How does a small helical protein hold on to a surface that is part oily and part charged? This site, on a bacterial DUF1203 domain-containing protein, sets exposed hydrophobic side chains among glutamates and arginine-bearing loops. A binder has to cover the oily parts without stranding a charge away from water.

The target sequence: MSFRILGLAPDQFQPLFSLSDAELEKIGARRLFADEPGMPCRVSMAHAELGEELLLLNFEHQPANTPYRATHAIYVRKLAKHAFTTVDSVPEILATRLLAVRAYNAEHMMIDAEIVEGILVTELFERFFADPQTSYLHVHNARRGCYAGRVERYDGDGSKGKYTN

The starting binder, a 91-residue minibinder: MSPVERMREEIEASDEAALEVLEEYGGGDIDRFLDWFYEHAKSDPELLENAKLARRGVAEIRRQKPGISDEEAMLRYARIMRLRQELDDRI

A model of the two together, with the target as the first chain:
């Protein structure tokens, strides 16, 4: 089976970069400029370059009205213009971390979870997706718990109905 | 410091050091390096777990990038291990 990893859509964040620092503070967000390596964006799923503008903000990564509704801190780069996507490959920002992977069903209830070294995470995706009740996964960095990405089954449906067969 | 402990420090130091490790302990062959690591880690439970992780990690790198060279696989593995320690307590 194949999987797809998805970054967040940038449209929801781009207007925030036009706010003043005072306006950002009112919504619990912070403007930063990267002064060290290792500031991973959740839109592009890549680290910011030194000197690059980012926001640090509280993001509701699981908004469903269940006991598992949840928010956490994320970085977003101003220059991240497209949601990251990849098939059957794990971006470096995940591969380099100890991860907590959370499996959700179609009702957005968390039905399984495990901690795994990021370099080995695909084995866990395959195991969770072998359960037909698994609808999607969220990936978090295990130590601080920060939301890091979304994972879905991928069966090539982007070619369906557009090309032969 | 044992040879495997010195190797672990070197592989995390830089890309150049990681390639020197590959040459010194594997003769440029990453499977030989992994076998060397496993053999020299067997008597220390923590080092053994790291050697197993290295084998599985390199296998995963090859699965994601079929046809990757041993040097490129080594660099990716080494970079992941360096960053894993450095970044694990960040957002």
């Amino acid at each position: 089976m194949s999987f797809r990893i998805l970054g967040l859509a940038p449209d929801q964040f781009q207007p925030l970069f036009s706010l003043s620092d005072a306006e950002l503070e009112k919504i619990g967000a912070r403007r930063l400029f990267a002064d060290e390596p290792g500031m991973p964006c959740r839109v592009s799923m890549a680290h910011a370059e030194l000197g690059e503008e980012l926001l640090l903000l509280n993001f509701e990564h699981q908004p469903a009205n269940t006991p598992y509704r949840a928010t956490h801190a994320i970085y977003v780069r101003k220059l991240a213009k497209h949601a990251f996507t990849t098939v059957d490959s794990v971006p470096e920002i995940l591969a380099t971390r100890l991860l907590a992977v959370r499996a959700y069903n179609a009702e957005h209830m968390m039905i399984d979870a495990e901690i795994v070294e990021g370099i080995l995470v695909t084995e866990l995706f395959e195991r969770f997706f072998a359960d037909p009740q698994t609808s999607y996964l969220h990936v978090h960095n295990a130590r601080r718990g920060c939301y890091a990405g979304r994972v879905e089954r991928y069966d090539g449906d982007g070619s369906k109905g557009k090309y032969t067969n | 410091m044992s040879p495997v402990e010195r190797m672990r420090e070197e592989i995390e130091a830089s890309d150049e050091a990681a390639l020197e490790v590959l040459e010194e302990y594997g003769g440029g062959d990453i499977d030989r390096f992994l076998d060397w690591f496993y053999e020299h880690a067997k008597s220390d439970p923590e080092l053994l777990e790291n050697a197993k992780l290295a084998r599985r990690g390199v296998a995963e790198i090859r699965r994601q990038k079929p046809g990757i060279s041993d040097e490129e696989a080594m660099l990716r593995y080494a970079r992941i291990m360096r960053l894993r320690q450095e970044l694990d307590d960040r957002i």

All structures and binding changes here are computed, reflecting how a structure prediction model rates each variant's interface, and none is measured. Each design mutates the parent sequence, meaning the best one so far.

What do R56K and R84Q do? The binder's R56, on helix 4, rests on target L120 and pairs with E123, while its R84, on helix 5, rests on target T96 and pairs with E117. The combination is predicted to be very harmful. Both replacements keep the packing but lose the salt bridge. Glutamine has no charge and lysine has less reach than arginine, which may explain the loss.

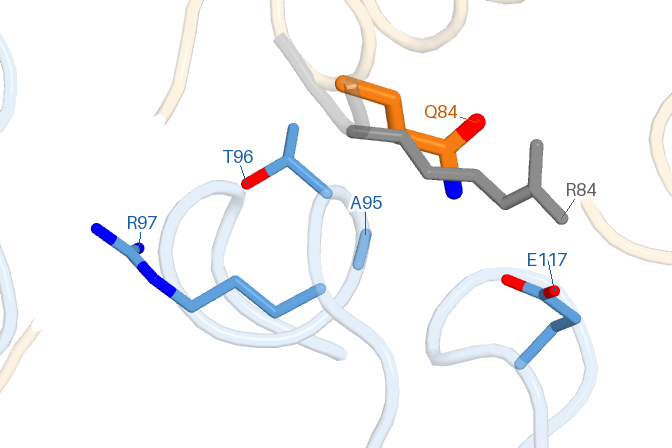
R84Q near target T96 and E117, with the old side chain gray, the new one orange and target residues blue. These views use one predicted model apiece and draw its polar contacts as dashes; the text goes by what most predictions agree on, which may be fewer bonds.

How does the binder take G57M, E60S and I91N? On helix 4, G57 grazes target I119 and L120, and E60 hydrogen-bonds to target T122. The terminal I91 lies against target L56, Y75 and C146. These mutations are predicted to do great harm, and no reliable binding mode emerges. Methionine may crowd the space that glycine leaves, but the culprit is uncertain.

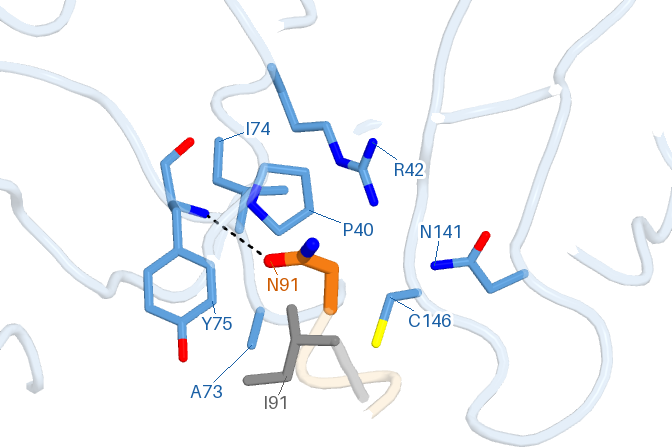
I91N with target P40, Y75 and C146 among its neighbors.

What about Y25R with I91P? The binder's Y25, on helix 2, has no lasting contact, and I91 still meets target L56, Y75 and C146. The pair is predicted to be harmless, with no real gain, so the parent sequence stays. R25 remains off the interface, while P91 touches target Y75 and R144 and makes a backbone hydrogen bond to R42. The tail seems able to settle in more than one way.

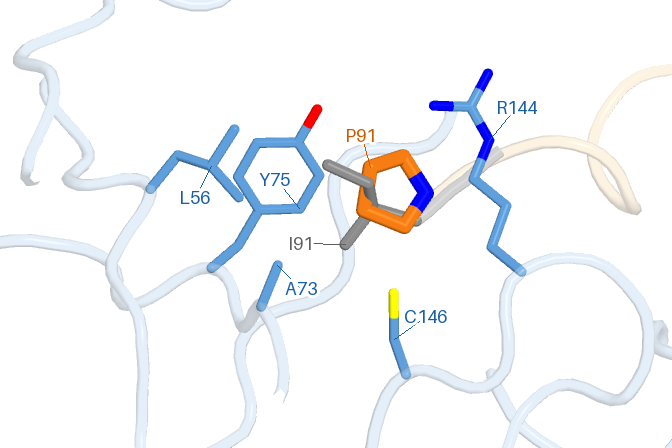
I91P beside target L56, Y75, R144 and C146.

What follows from R56M and G57V? These binder neighbors face target L120, with R56 also bridging to E123 and G57 skimming I119. A large harmful effect is predicted. M56 still covers L120 and V57 packs against I119, but the salt bridge disappears, the binder's L53 leaves both hydrophobic residues, and its E60 loses the hydrogen bond to T122. Valine may be wedging the helix out of place, adding to the cost of the lost charge.

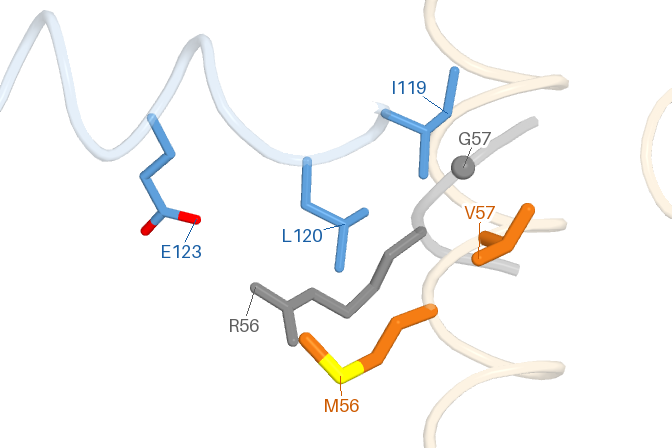
R56M and G57V facing target I119, L120 and E123.

How do Q64M, R84E and L87A fare? The binder's Q64 lies against target S89 and hydrogen-bonds to the V90 backbone, its R84 pairs with target E117, and its L87 touches target G38. The set is predicted to be severely harmful, leaving no dependable pose. Glutamate at 84 would face another acid and methionine cannot replace the amide's hydrogen bond, so either could contribute.

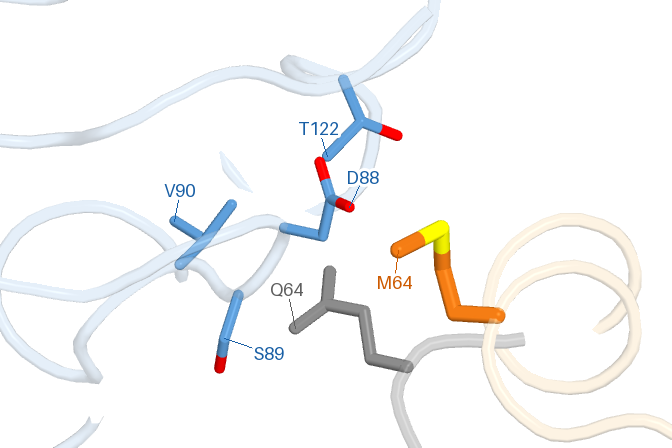
Q64M near target S89, V90 and T122.

What comes of L87Y, D88G and I91Q? The binder's L87 meets target G38, its D88 forms a salt bridge with target R143, and its I91 rests on target L56, Y75 and C146. Together they are predicted to be neutral, and the parent sequence is kept. Y87 spreads over target G38, H47, T96 and R97, Q91 retains Y75 and C146, and G88 only brushes R143. The broader packing may offset the missing salt bridge.

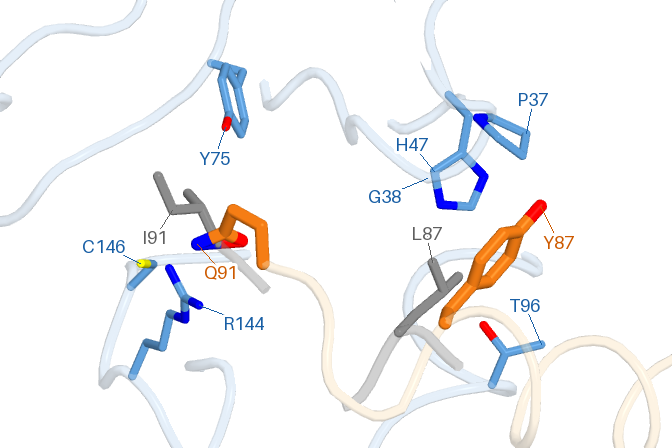
I91Q and L87Y among target G38, H47, Y75, T96 and C146.

And if I91Q is paired with E60L? The binder's E60 packs and hydrogen-bonds at target T122, and I91 has the same tail contacts as before. This design is predicted to be helpful and becomes the parent sequence. L60 lies across target L120, T122 and E123, whereas Q91 holds no consistent contact. Leucine plausibly covers the hydrophobic patch better and removes an acid from beside E123, though its contribution is not isolated.

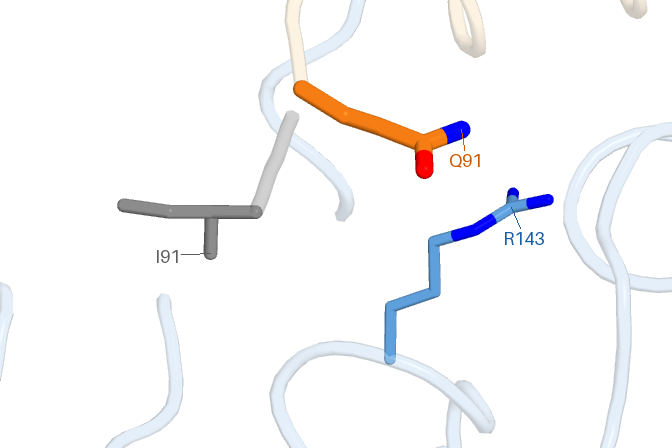
I91Q near target R143, with the old binder overlaid on the new pose.

What is the effect of Q64G, R79N and D88F? The binder's Q64 bonds to the target's V90 backbone, and on helix 5 its R79 and D88 pair with target E92 and R143. The prediction is strongly harmful. The binder docks differently, with G64 and N79 out of contact and F88 against target T96. Removing polar links from both helices probably leaves too little to fix its orientation.

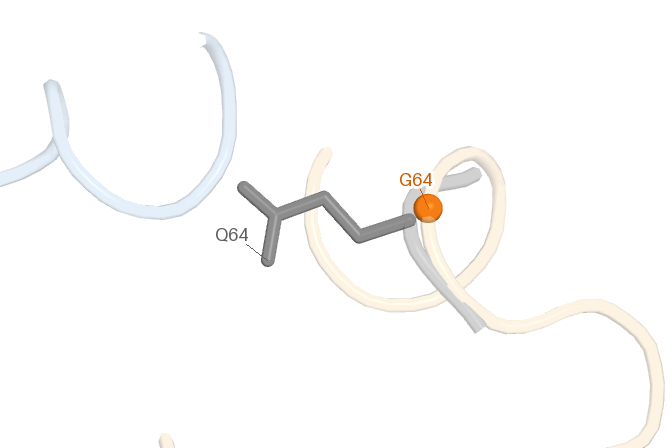
Q64G, with the old binder overlaid on the new pose and no target residue near enough to draw.

Where do R63K and I80F lead? The binder's R63 forms a salt bridge with target E126, and its I80 nestles among target A95, T96 and I119. They are predicted to be highly harmful, and the complex cannot be modelled with confidence. A phenyl ring may not fit the isoleucine's space, and lysine may pair less well with E126.

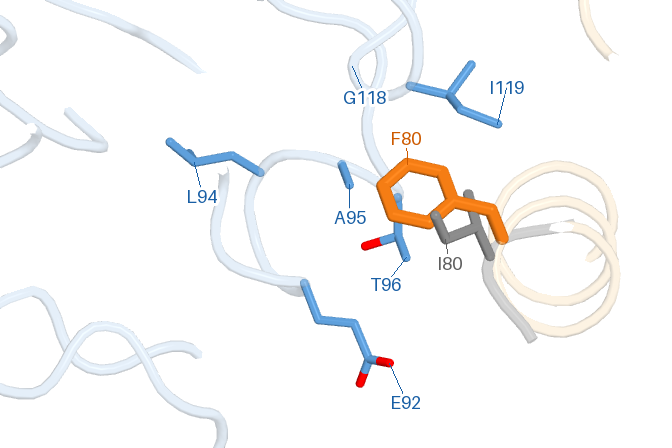
I80F near target A95, T96 and I119, overlaid on the parent's pose.

How does helix 5 respond to Y77V, L83Y and R84N? Its Y77 covers target I119, its L83 touches target T96, and its R84 pairs with target E117. Heavy harm is predicted, with no trustworthy pose. Valine offers less surface, tyrosine needs more room and asparagine has no charge, and any of these could matter.

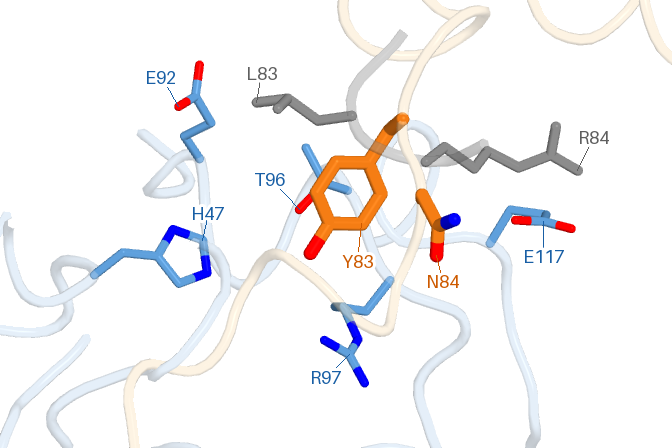
L83Y and R84N near target E92, T96 and E117, overlaid on the parent's pose.

What happens with E10L, Q85H and L87Y? The binder's E10, on helix 1, and Q85 make no regular contact, while its L87 now leans on target R97. The trio is predicted to be helpful, and all three mutations join the parent sequence. Y87 reaches target G38 and H47 as well as R97, and L10 and H85 stay off the interface. The ring's wider coverage is the likeliest reason, although the other two could act indirectly.

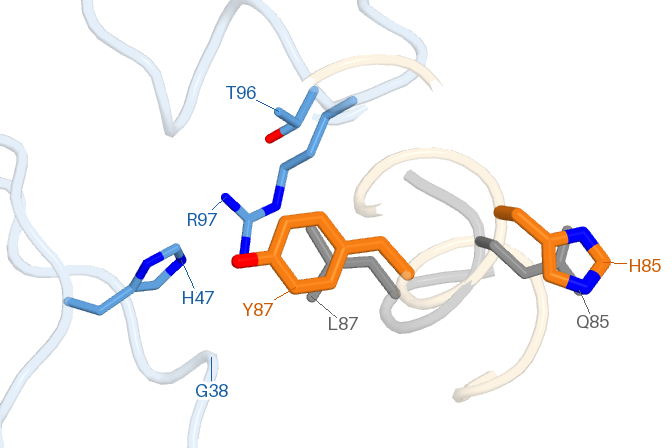
L87Y and Q85H with target G38, H47, T96 and R97.

What do L60W, Y77R and L83E bring? The binder's L60 spans target L120, T122 and E123, its Y77 covers target I119, and its L83 meets target E92 and T96. This change is predicted to be very harmful, and no convincing pose is found. Tryptophan may be too bulky, and the others put charges where uncharged side chains packed, including an acid beside E92.

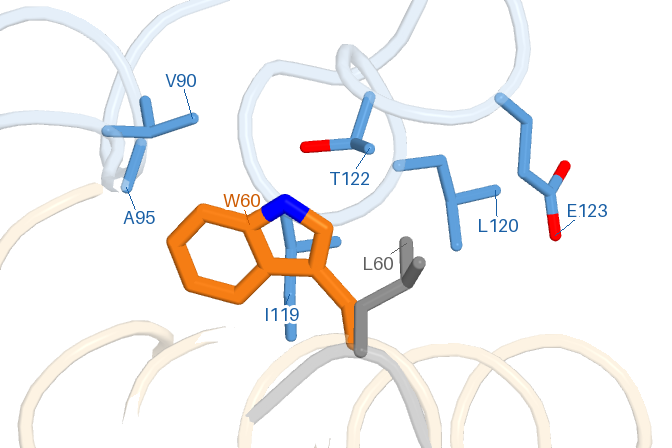
L60W near target L120, T122 and E123, overlaid on the parent's pose.

How do R56I and R79E play out? These binder arginines pair with target E123 and E92, respectively. Replacing them is predicted to be deeply harmful, leaving the binder's placement uncertain. Isoleucine cannot form a salt bridge, and glutamate at 79 likely turns attraction into repulsion.

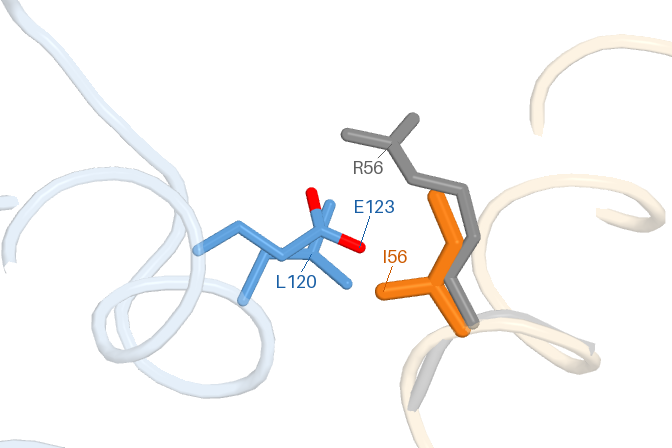
R56I near target L120 and E123, overlaid on the parent's pose.

What about R56H, Y87L and D88Q? The binder's R56 pairs with target E123, its Y87 covers target G38, H47 and R97, and its D88 pairs with target R143. Taken together, they are predicted to be badly harmful, again without a reliable pose. Leucine at 87 served in earlier parent sequences, so more suspicion falls on histidine, which is shorter than arginine and mostly uncharged.

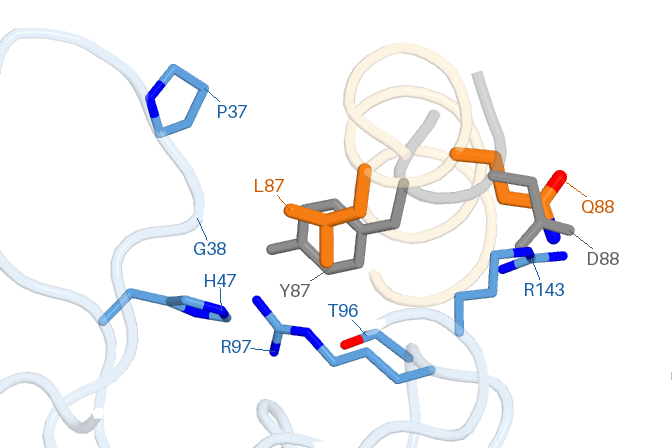
Y87L and D88Q near target G38, H47, R97 and R143.

What results from I80Y, R84N and Q91G? The binder's I80 sits among target A95, T96 and I119, its R84 bridges to target E117, and its Q91 hardly reaches target R144. The mutations are predicted to be extremely harmful, and no pose is well supported. Because the tail has tolerated other changes, crowding at 80 or the lost charge at 84 seems the likelier cause.

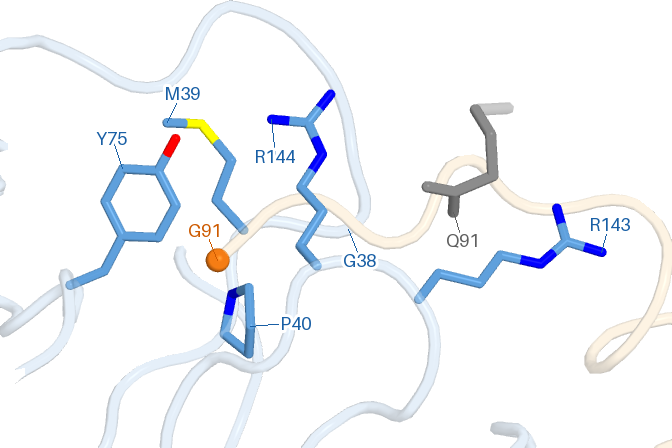
Q91G near target P40, Y75 and R144, overlaid on the parent's pose.

How do E49A, K52E and D88Q turn out? The binder's E49 and K52, on helix 4, have no persistent contacts, and its D88 pairs with target R143. The design is predicted to be helpful and takes over as the parent sequence. Q88 trades the salt bridge for a backbone hydrogen bond to R143, while A49 and E52 stay clear of the target. The binder's M81, R84 and Q91 gain packing against target I119, T96 and P40, respectively. A small resettling may be responsible, but the contacts do not show which mutation drives it.

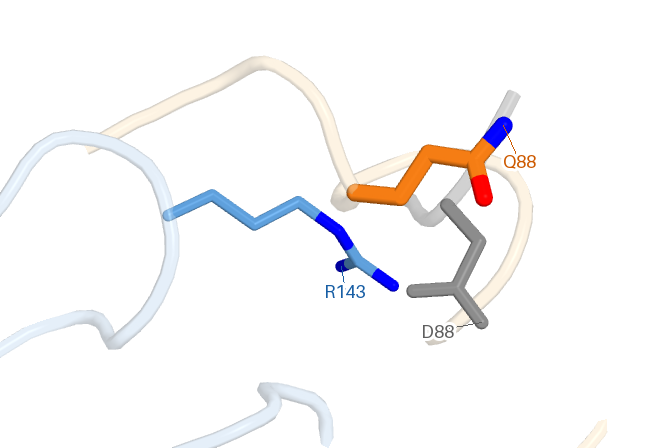
D88Q beside target R143.

That design is the best overall, predicted to bind far better than the start and with a confidently modelled interface. It carries E10L, E49A, K52E, E60L, Q85H, L87Y, D88Q and I91Q.

Its sequence: MSPVERMRELIEASDEAALEVLEEYGGGDIDRFLDWFYEHAKSDPELLANAELARRGVALIRRQKPGISDEEAMLRYARIMRLRHEYQDRQ

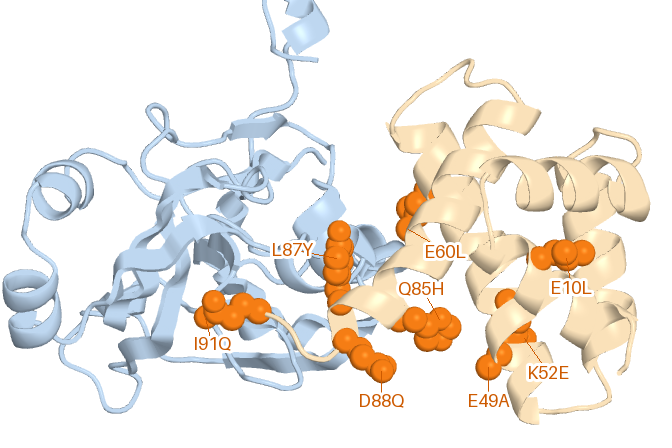
The final complex, with the target pale blue, the binder pale orange and the mutated side chains as orange spheres.

So what does this target want? The predictions favor a hydrophobic center on helices 4 and 5, with the binder's L53, L60, Y77, I80, M81 and L83 covering target A95, T96, I119 and L120. Around it they favor binder arginines at 56, 63, 79 and 84, facing target E123, E126, E92 and E117. Every design that replaces one of these arginines fares much worse, though always with other mutations present. They also favor keeping binder Q64 for its hydrogen bonds to target S89 and V90, and a tyrosine at 87 against target G38, H47 and R97.

The binder's end looks more adaptable. Position 88 can do without its acid and 91 accepts proline or glutamine, with many of the tail's hydrogen bonds running through the backbone. The predictions argue against acids facing the target's glutamates, against enlarging binder G57, and against aromatic rings at 60, 80 or 83. Since every design combines mutations, these are patterns across designs, and no single position's effect is established.